Side-chain swaps in a nanobody designed against a bacterial DNA glycosylase

The target is a bacterial G/U mismatch-specific DNA glycosylase, a repair enzyme that removes mispaired uracil from DNA. The site is a short helical stretch and the loops around it.

Target sequence: MSGATEGLEDILAEGLSVIFCGINPGLLAKAQGHHFAGRGNRFWRTLHLAGFTAQPVSPENDRSILGYHCGLTTVVARPTARADQLTAQEFEAVAVEFEQKIARYAPRHVAFLGKVAYAGLSGQKVIEWGLQPRTFGGAAAWVLPNPSGRNLAFTLEQLVAAYRQLHRAAR

Starting nanobody (VHH): EVQLVESGGGLVQAGGSLRLSCVASGITGGLNFAAWYRQPPGNERDWVATIARDKTYYADSVKGRFTVSRDNAKNTLYLQMNSLEPEDTATYYCWDSDRRIWGQGTLVTVSS

Here is the predicted structure of the unmutated complex.
């Protein structure tokens, strides 16, 4: 009997401007019960610099993001040390339910933080960064760089530039 | 023109209570996504509480003592502060997420 949440508790409300969808919880984030709490993760700093939040949000105050018309969830609930430990089957198993969840909350935008989760949910092999041609759960779908400090393909400035495109669209 | 005006601040002894109000003028559609922040003397502005539609959330330091609520018929956000401690001394600001504006602040001083 599962009385405890396997993953992180969602931070959602109906009608948000943006729901940010992480791939899955990191181990530290799960242990602390807060989104993007991993050491070196650049999510909260990126959000502030891109204009979503009036000041930097500490992970322990992750619930405050709702006061900025934004929410947080993860695509796969199982925590791992690295996202590449997830299987394609895990994404396939949640795809229908996850899209139904997005539809139920009816956000204007949904943002997948990395190509891996969106590829797994959509079945697409080639994914471009930014706004996607199809909606997801009725929301405009975005694919943005993974903010993890382990993502060496993007500097902080490049992350901010990518996230700012969504911020402008969500205004 | 949209404005937020906080009131209800003042001097109170530790253990006491205060109720802050934030009246929004010039709005339509109510205060559906809104929050309270506070700035202690010489410190940065800290998150206190958020109301998002029908849900409320609190910083750990105030959980169980503070309650955020609203009355959209009056376009007003409230913060009920009970069991006040000297560490609660700060200027309290309201934030309206839908319109992305701050109020001017109201000072709360909690004496020991």
């Amino acid at each position: 009997m599962s009385g405890a949440t396997e993953g992180l508790e969602d931070i959602l409300a109906e009608g948000l401007s943006v729901i940010f969808c992480g791939i899955n919880p990191g181990l530290l984030a799960k242990a602390q019960g807060h989104h993007f709490a991993g050491r070196g993760n650049r999510f909260w700093r990126t959000l502030h610099l891109a204009g979503f939040t009036a000041q930097p949000v500490s992970p322990e105050n992750d619930r405050s993001i709702l006061g900025y018309h934004c929410g947080l969830t993860t695509v796969v609930a199982r925590p791992t040390a690295r996202a590449d430990q997830l299987t394609a089957q895990e994404f396939e198993a949640v795809a229908v339910e996850f899209e139904q969840k997005i539809a139920r909350y009816a956000p204007r935008h949904v943002a997948f933080l990395g190509k891996v989760a969106y590829a797994g949910l959509s079945g697409q092999k080639v994914i471009e960064w930014g706004l996607q041609p199809r909606t997801f759960g009725g929301a405009a779908a975005w694919v943005l760089p993974n903010p993890s400090g382990r993502n060496l393909a993007f500097t902080l400035e490049q992350l901010v530039a990518a996230y700012r495109q969504l911020h402008r669209a969500a205004r | 023109e949209v404005q937020l005006v906080e009131s209800g601040g003042g001097l109170v002894q530790a253990g006491g209570s205060l109720r802050l109000s934030c009246v929004a003028s010039g709005i339509t559609g109510g205060l559906n996504f809104a929050a309270w922040y506070r700035q202690p003397p010489g410190n940065e502005r800290d998150w206190v509480a958020t109301i998002a539609r029908d849900k409320t959330y609190y910083a750990d330091s105030v959980k169980g003592r503070f309650t955020v609520s609203r009355d959209n018929a009056k376009n007003t956000l409230y913060l009920q502060m009970n069991s006040l401690e000297p560490e609660d001394t700060a200027t309290y600001y309201c934030w309206d997420s839908d319109r992305r504006i701050w109020g001017q602040g109201t000072l709360v001083t909690v004496s020991s």

Numbering runs sequentially along each chain and follows no antibody scheme. All structures and effects on binding are computed predictions, not measurements.

The target's helical stretch presents R63, S64, L66, G67 and Y68, flanked by loop residues that include E14, L16, N61 and H69. The starting nanobody meets this surface with its three CDRs and part of its framework. Each trial modifies the reference, meaning the best design so far, and is compared with it.

Trial 1 makes A59→G in CDR2, where the alanine only grazes target N61. The modelled interaction gets stronger, and the variant becomes the reference. Glycine grazes N61 just as lightly, so the contacts do not explain the gain.

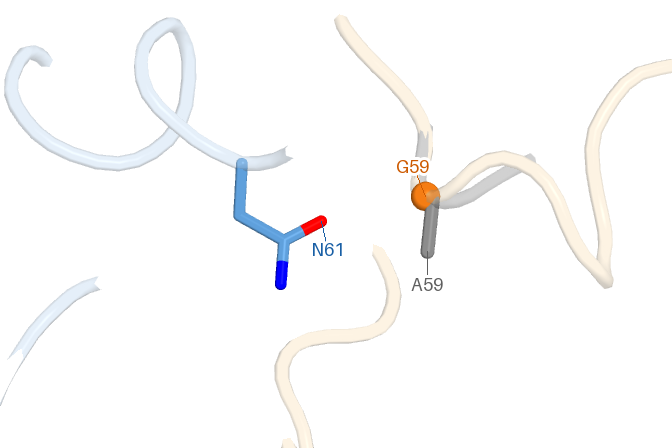
A59→G beside target N61, with the old side chain in gray, the new one in orange and target residues in blue. In every panel, a dashed line is a polar contact in that particular model; the description keeps to bonds found in a majority of the models.

Trial 2 makes K55→R in CDR2, replacing a lysine with no stable hold on the target. The predicted interaction weakens, and the lysine stays. Arginine finds no lasting partner either, and although binder W102 picks up packing against target A54, nothing in the contacts accounts for the loss.

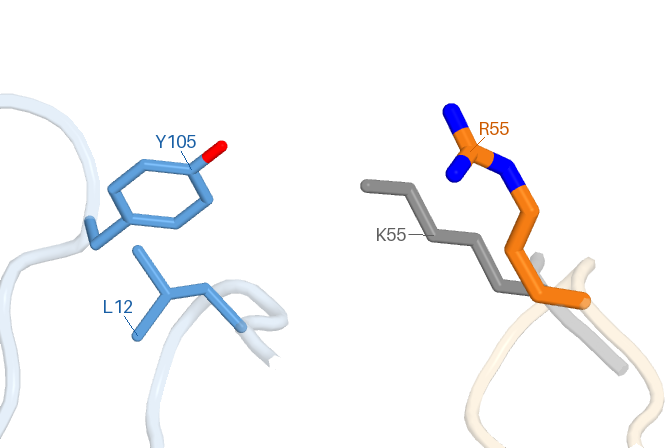
K55→R with target L12 and Y105.

Trial 3 pairs F33→N in CDR1 with S97→A in CDR3. The phenylalanine rests against target A13, L16 and H69, and the serine hydrogen-bonds to the backbone of target G67 and H69. The modelled interaction becomes much weaker, and the variant has no reliable placement. A small polar amide is probably a poor substitute for a ring on this partly hydrophobic patch, though the swaps are not separated.

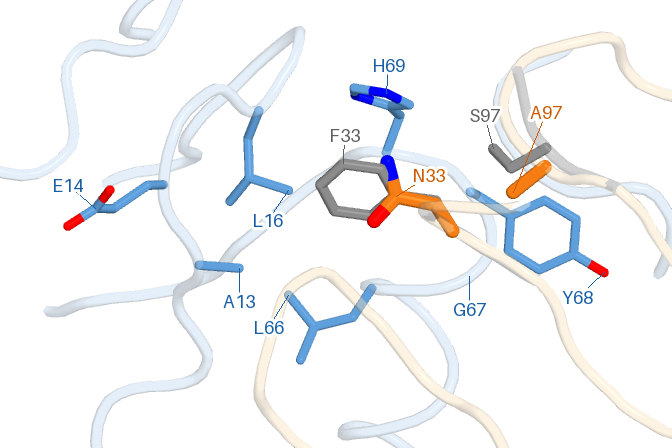
F33→N and S97→A laid onto the reference pose, near target L16, G67 and H69.

Trial 4 combines F33→I, A52→Y and R53→S. Alongside the F33 patch, binder A52 touches target L66, while binder R53 lies against target E14 and bonds to its backbone. The result is a far weaker modelled interaction. Tyrosine reaches target A13, L16, L66 and the E14 backbone, isoleucine sits on G67 and H69, and serine makes no steady contact. Binder T50 loses target L66, binder Y57 loses target R63, and binder S97 loses its bond to target H69. The bulky tyrosine may win its contacts at the cost of unseating its neighbours.

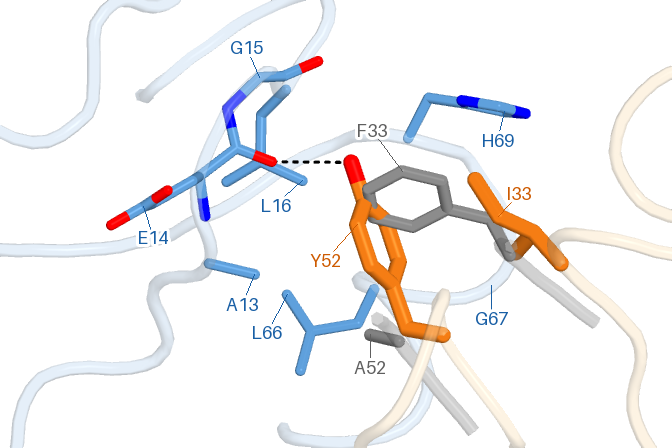
F33→I and A52→Y among target A13, E14, L16, L66 and H69.

Trial 5 introduces A52→E, G59→E and S97→H, at positions that respectively touch target L66, brush N61, and bond to the G67 and H69 backbone. The computed interaction weakens sharply, leaving no trustworthy pose. Larger polar groups replace three small residues, so crowding or a charge buried beside target L66 could be responsible.

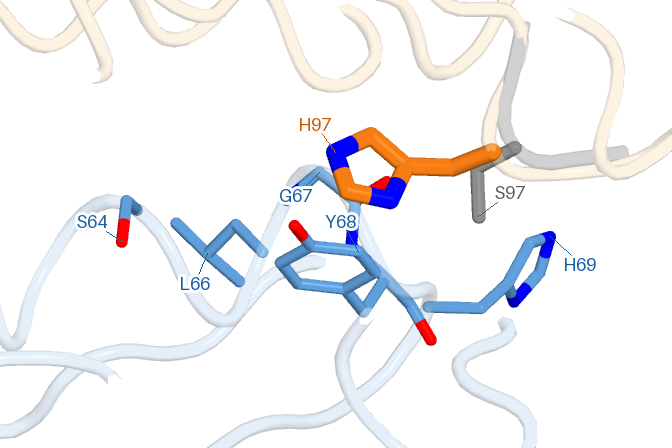
S97→H superimposed on the reference pose, near target G67, Y68 and H69.

Trial 6 changes CDR3 with W95→V and S97→E. The tryptophan lies against target Y68 and bonds to the G67 backbone, which the serine also engages along with H69. The modelled interaction is much weaker, and the nanobody cannot be placed with confidence. Charged glutamate cannot donate a hydrogen bond as serine can and may be too large here, but losing the tryptophan could also matter.

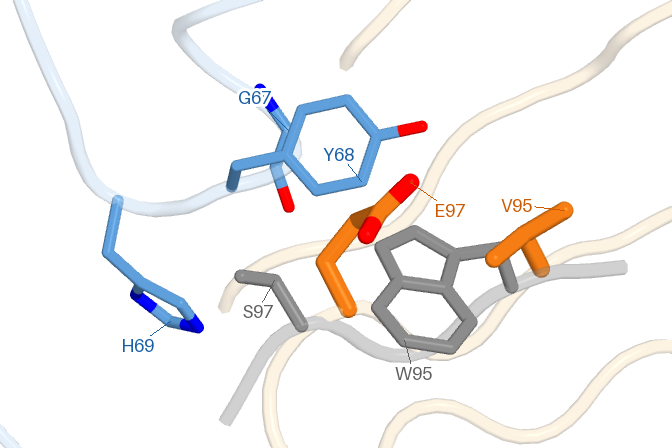
W95→V and S97→E with target G67, Y68 and H69.

Trial 7 makes R53→N, Y57→E and S97→A. The arginine engages target E14, the tyrosine covers target R63 and L66, and the serine bonds to the target backbone at G67 and H69. Together the swaps strengthen the modelled interaction, and all three enter the reference. Asparagine keeps the E14 backbone bond, glutamate lies along R63 and forms a salt bridge with it, and alanine lightly touches G67, Y68 and H69. Binder K55 gains a bond to the backbone of target L12, while binder F33 leaves target A13. The new charge pair is a plausible source of the gain, though it is not isolated. The serine's bonds appear dispensable here, which casts suspicion on F33→N in trial 3.

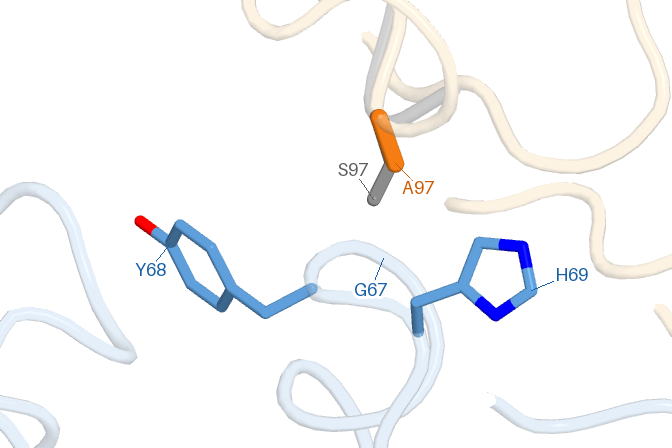
S97→A beside target G67, Y68 and H69.

Trial 8 tests T50→Y and E57→T in CDR2, where the threonine touches target L66 and the glutamate pairs with target R63. The predicted interaction drops steeply, with no dependable pose. Threonine at 57 cannot form the salt bridge, and a tyrosine at 50 may not fit against L66.

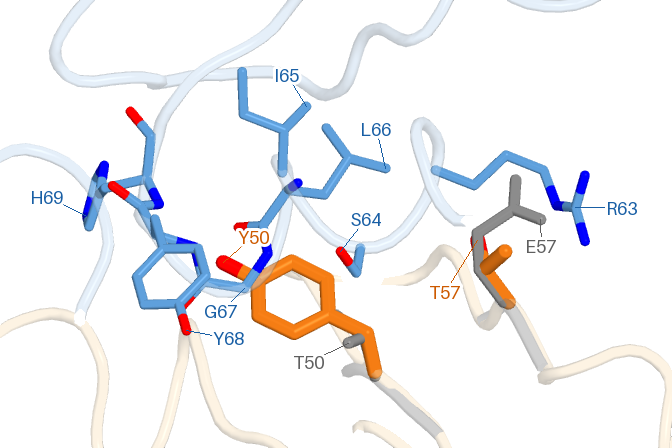
T50→Y and E57→T laid onto the reference pose, along target R63 to H69.

Trial 9 brings together F33→W, N53→W and W95→F. The outgoing phenylalanine contacts target L16 and H69, the asparagine the E14 backbone, and the tryptophan G67 and Y68. A much weaker modelled interaction follows, and the binding geometry is uncertain. Keeping rings at 33 and 95 is not enough in this combination, perhaps because the new tryptophans crowd the target loop around E14.

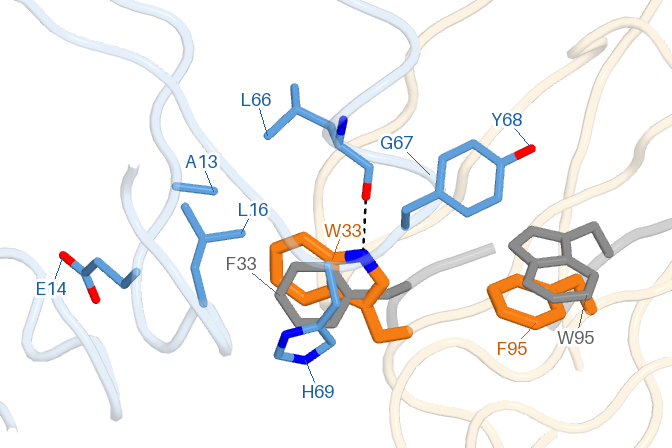
F33→W and W95→F with target L16, G67, Y68 and H69.

Trial 10 couples F33→K, at the contact with target L16 and H69, to Y58→W, at a CDR2 position with no steady partner. The modelled interaction gets far weaker, and no convincing pose emerges. Placing a charge against the target's leucine seems the likelier cause, although an indirect effect of the tryptophan remains possible.

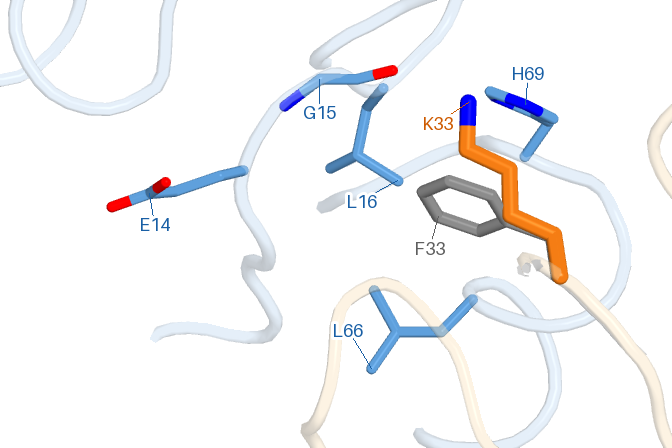
F33→K superimposed on the reference pose, near target L16, L66 and H69.

Trial 11 makes F33→L, N53→R and K55→G, replacing the ring on target L16 and H69 and the side chains bonded to the target backbone at E14 and L12. The computed interaction is greatly weakened and the pose unresolved. Arginine at 53 is accommodated in the starting design, so the missing ring or the missing lysine is the more likely problem.

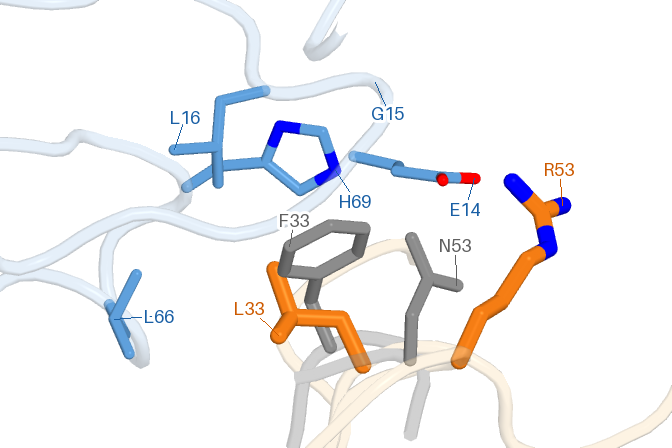
F33→L and N53→R with target E14, L16 and H69.

Trial 12 alters the same positions, and so the same contacts, with F33→Q, N53→K and K55→D. The modelled interaction again becomes much weaker, without a reliable placement. Glutamine offers target L16 little hydrophobic surface, and aspartate may be repelled by a target loop that carries E9, D10 and E14.

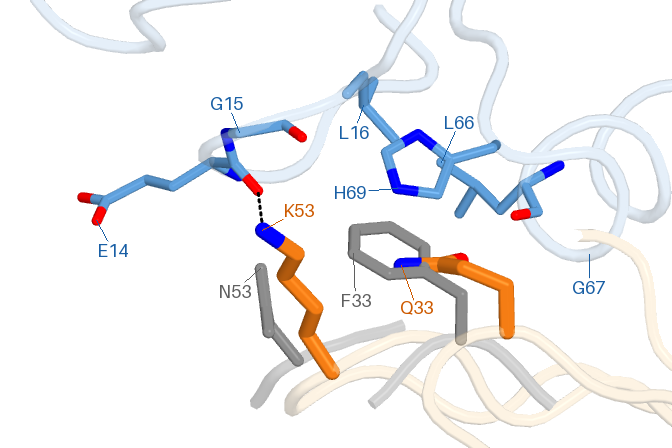
F33→Q and N53→K near target E14, L16 and H69.

Trial 13 applies F33→S and E57→D to the residues that meet target L16 and H69 and target R63, respectively. The predicted interaction weakens by a wide margin. Aspartate preserves the salt bridge, but serine only skims H69, and binder T50 and K55 lose their holds on target L66 and L12. With the charge pair intact, loss of the ring is the more plausible cause, though the shorter acid could also shift CDR2.

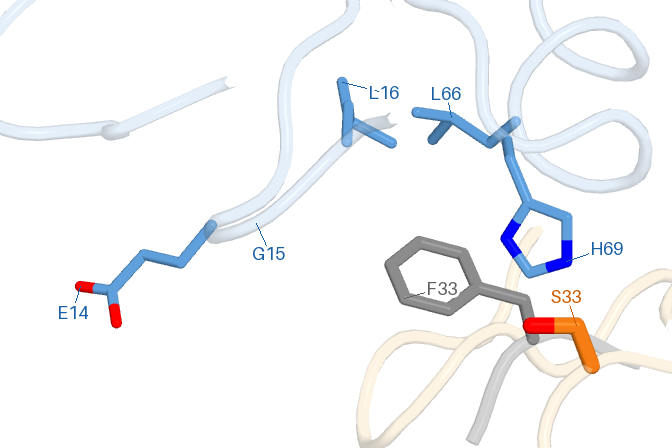
F33→S with target L16, L66 and H69.

Trial 14 joins F33→L to R100→A. The phenylalanine sits on target L16 and H69, whereas the CDR3 arginine only brushes target G51, F52 and H167. The modelled interaction comes out far weaker, and the pose is uncertain. Since the arginine touches so little, this suggests that hydrophobicity alone is insufficient at 33.

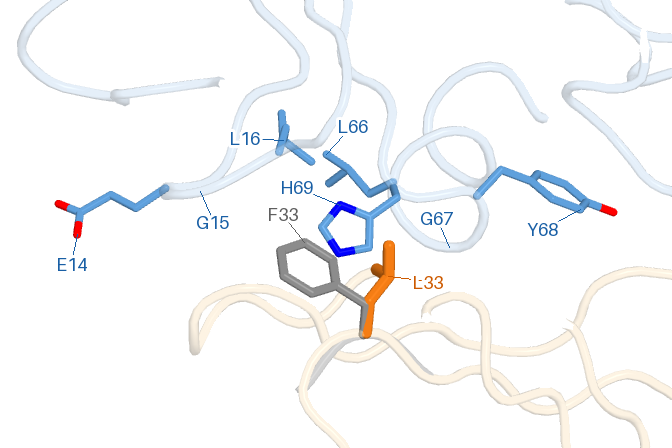
F33→L laid onto the reference pose, near target L16, L66 and H69.

Trial 15 makes F33→I and A52→G, where the old residues meet target L16 and H69 and target L66, respectively. The pair leaves the modelled interaction much weaker. As in trial 4, isoleucine touches G67 and H69 but misses L16, and glycine gives up L66. Binder A97 gains contact with target G67, but binder K55 loses target L12, and binder D54 comes close to the like charge of target E14. The smaller side chains may let the nanobody settle into a less favorable position.

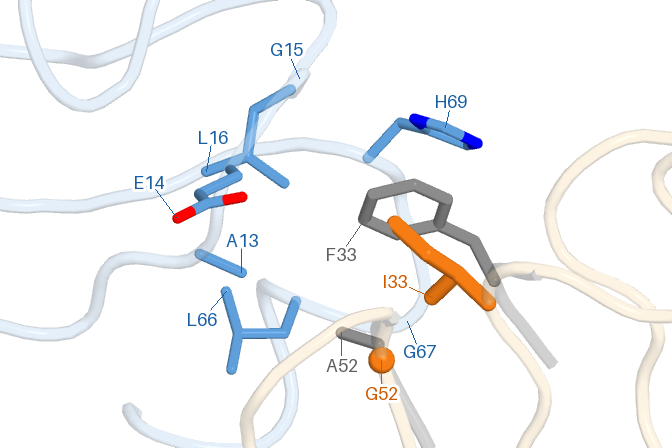
F33→I and A52→G among target E14, L16, L66, G67 and H69.

Trial 16 combines K55→R and W95→T. The lysine bonds to the backbone of target L12, and the tryptophan bonds to that of target G67 while resting on Y68. The modelled interaction grows stronger, and both swaps are carried forward. Arginine bonds to the backbone of target D10 as well as L12 and lies against L66, while threonine has no steady contact. The broad guanidinium group can bridge backbone carbonyls, which may explain the gain. Yet K55→R alone is unfavorable in trial 2, so any benefit seems to depend on the swaps from trial 7 or on W95→T.

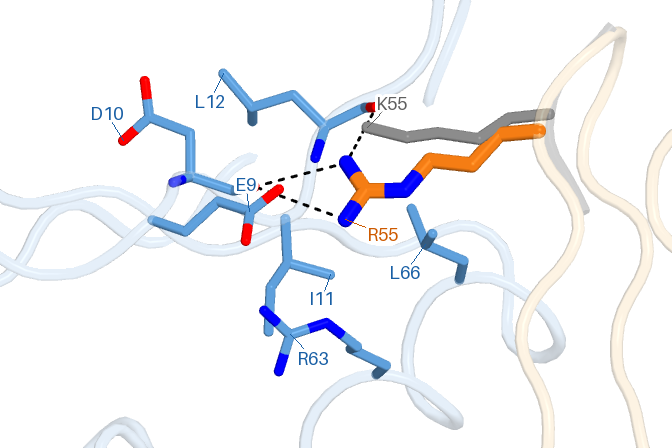
K55→R with target D10, L12, R63 and L66.

Trial 17 makes A97→V, where the alanine now nestles against target Y68 and H69. The modelled interaction gets much weaker, and alanine is retained. Valine contacts G67 and Y68 but no longer H69. This single swap suggests that there is little room for a branched side chain, consistent with the losses in the trials containing histidine or glutamate here.

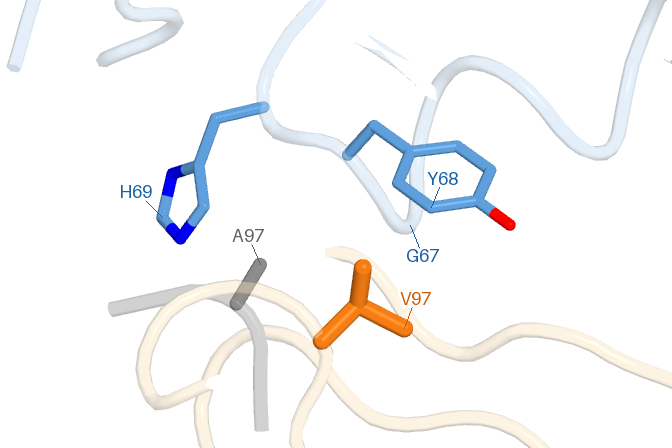
A97→V beside target G67, Y68 and H69.

The best design is that of trial 16, carrying R53→N, K55→R, Y57→E, A59→G, W95→T and S97→A. Its interface is confidently predicted, and its modelled interaction is far stronger than that of the starting nanobody.

Final sequence: EVQLVESGGGLVQAGGSLRLSCVASGITGGLNFAAWYRQPPGNERDWVATIANDRTEYGDSVKGRFTVSRDNAKNTLYLQMNSLEPEDTATYYCTDADRRIWGQGTLVTVSS

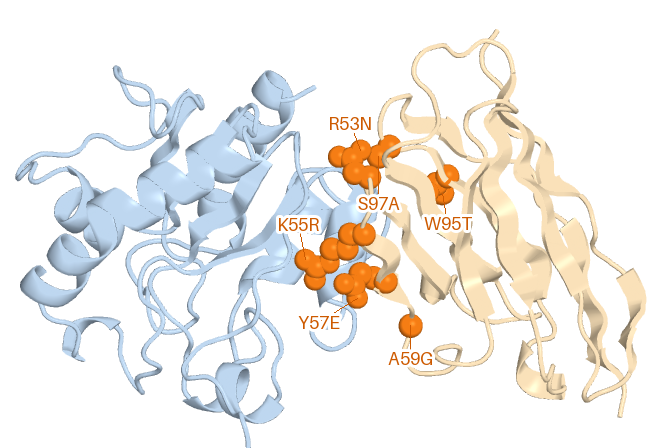
The final complex, with the target in pale blue, the binder in pale orange and side chains that differ from the start as orange spheres.

The predictions favor a binder with phenylalanine at 33, covering target L16 and H69. Every variant that replaces it fares far worse, although none replaces it alone. In CDR2 they favor compact T50 and A52 against target L66, glutamate at 57 opposite target R63, and hydrogen-bond donors at 53 and 55 for the target backbone at E14, L12 and D10. Asparagine and arginine fill those roles in the final setting, and glycine is preferred at 59 for reasons the contacts do not reveal.

In CDR3 the predictions favor a small residue at 97 against target Y68 and H69, with binder D98 bonding to H69, while tryptophan at 95 is dispensable, at least alongside R55. Framework contacts, which no trial varies, complete the interface: binder Y37 with target Y68, R45 with target Q55, W47 with target N61, R63 and S64, and W102 with target A54. The clearest things to avoid are added bulk at 97 and loss of F33. On the less direct evidence of combined swaps, the predictions also disfavor large residues at 50 and 52 and a negative charge facing the target's acidic loop.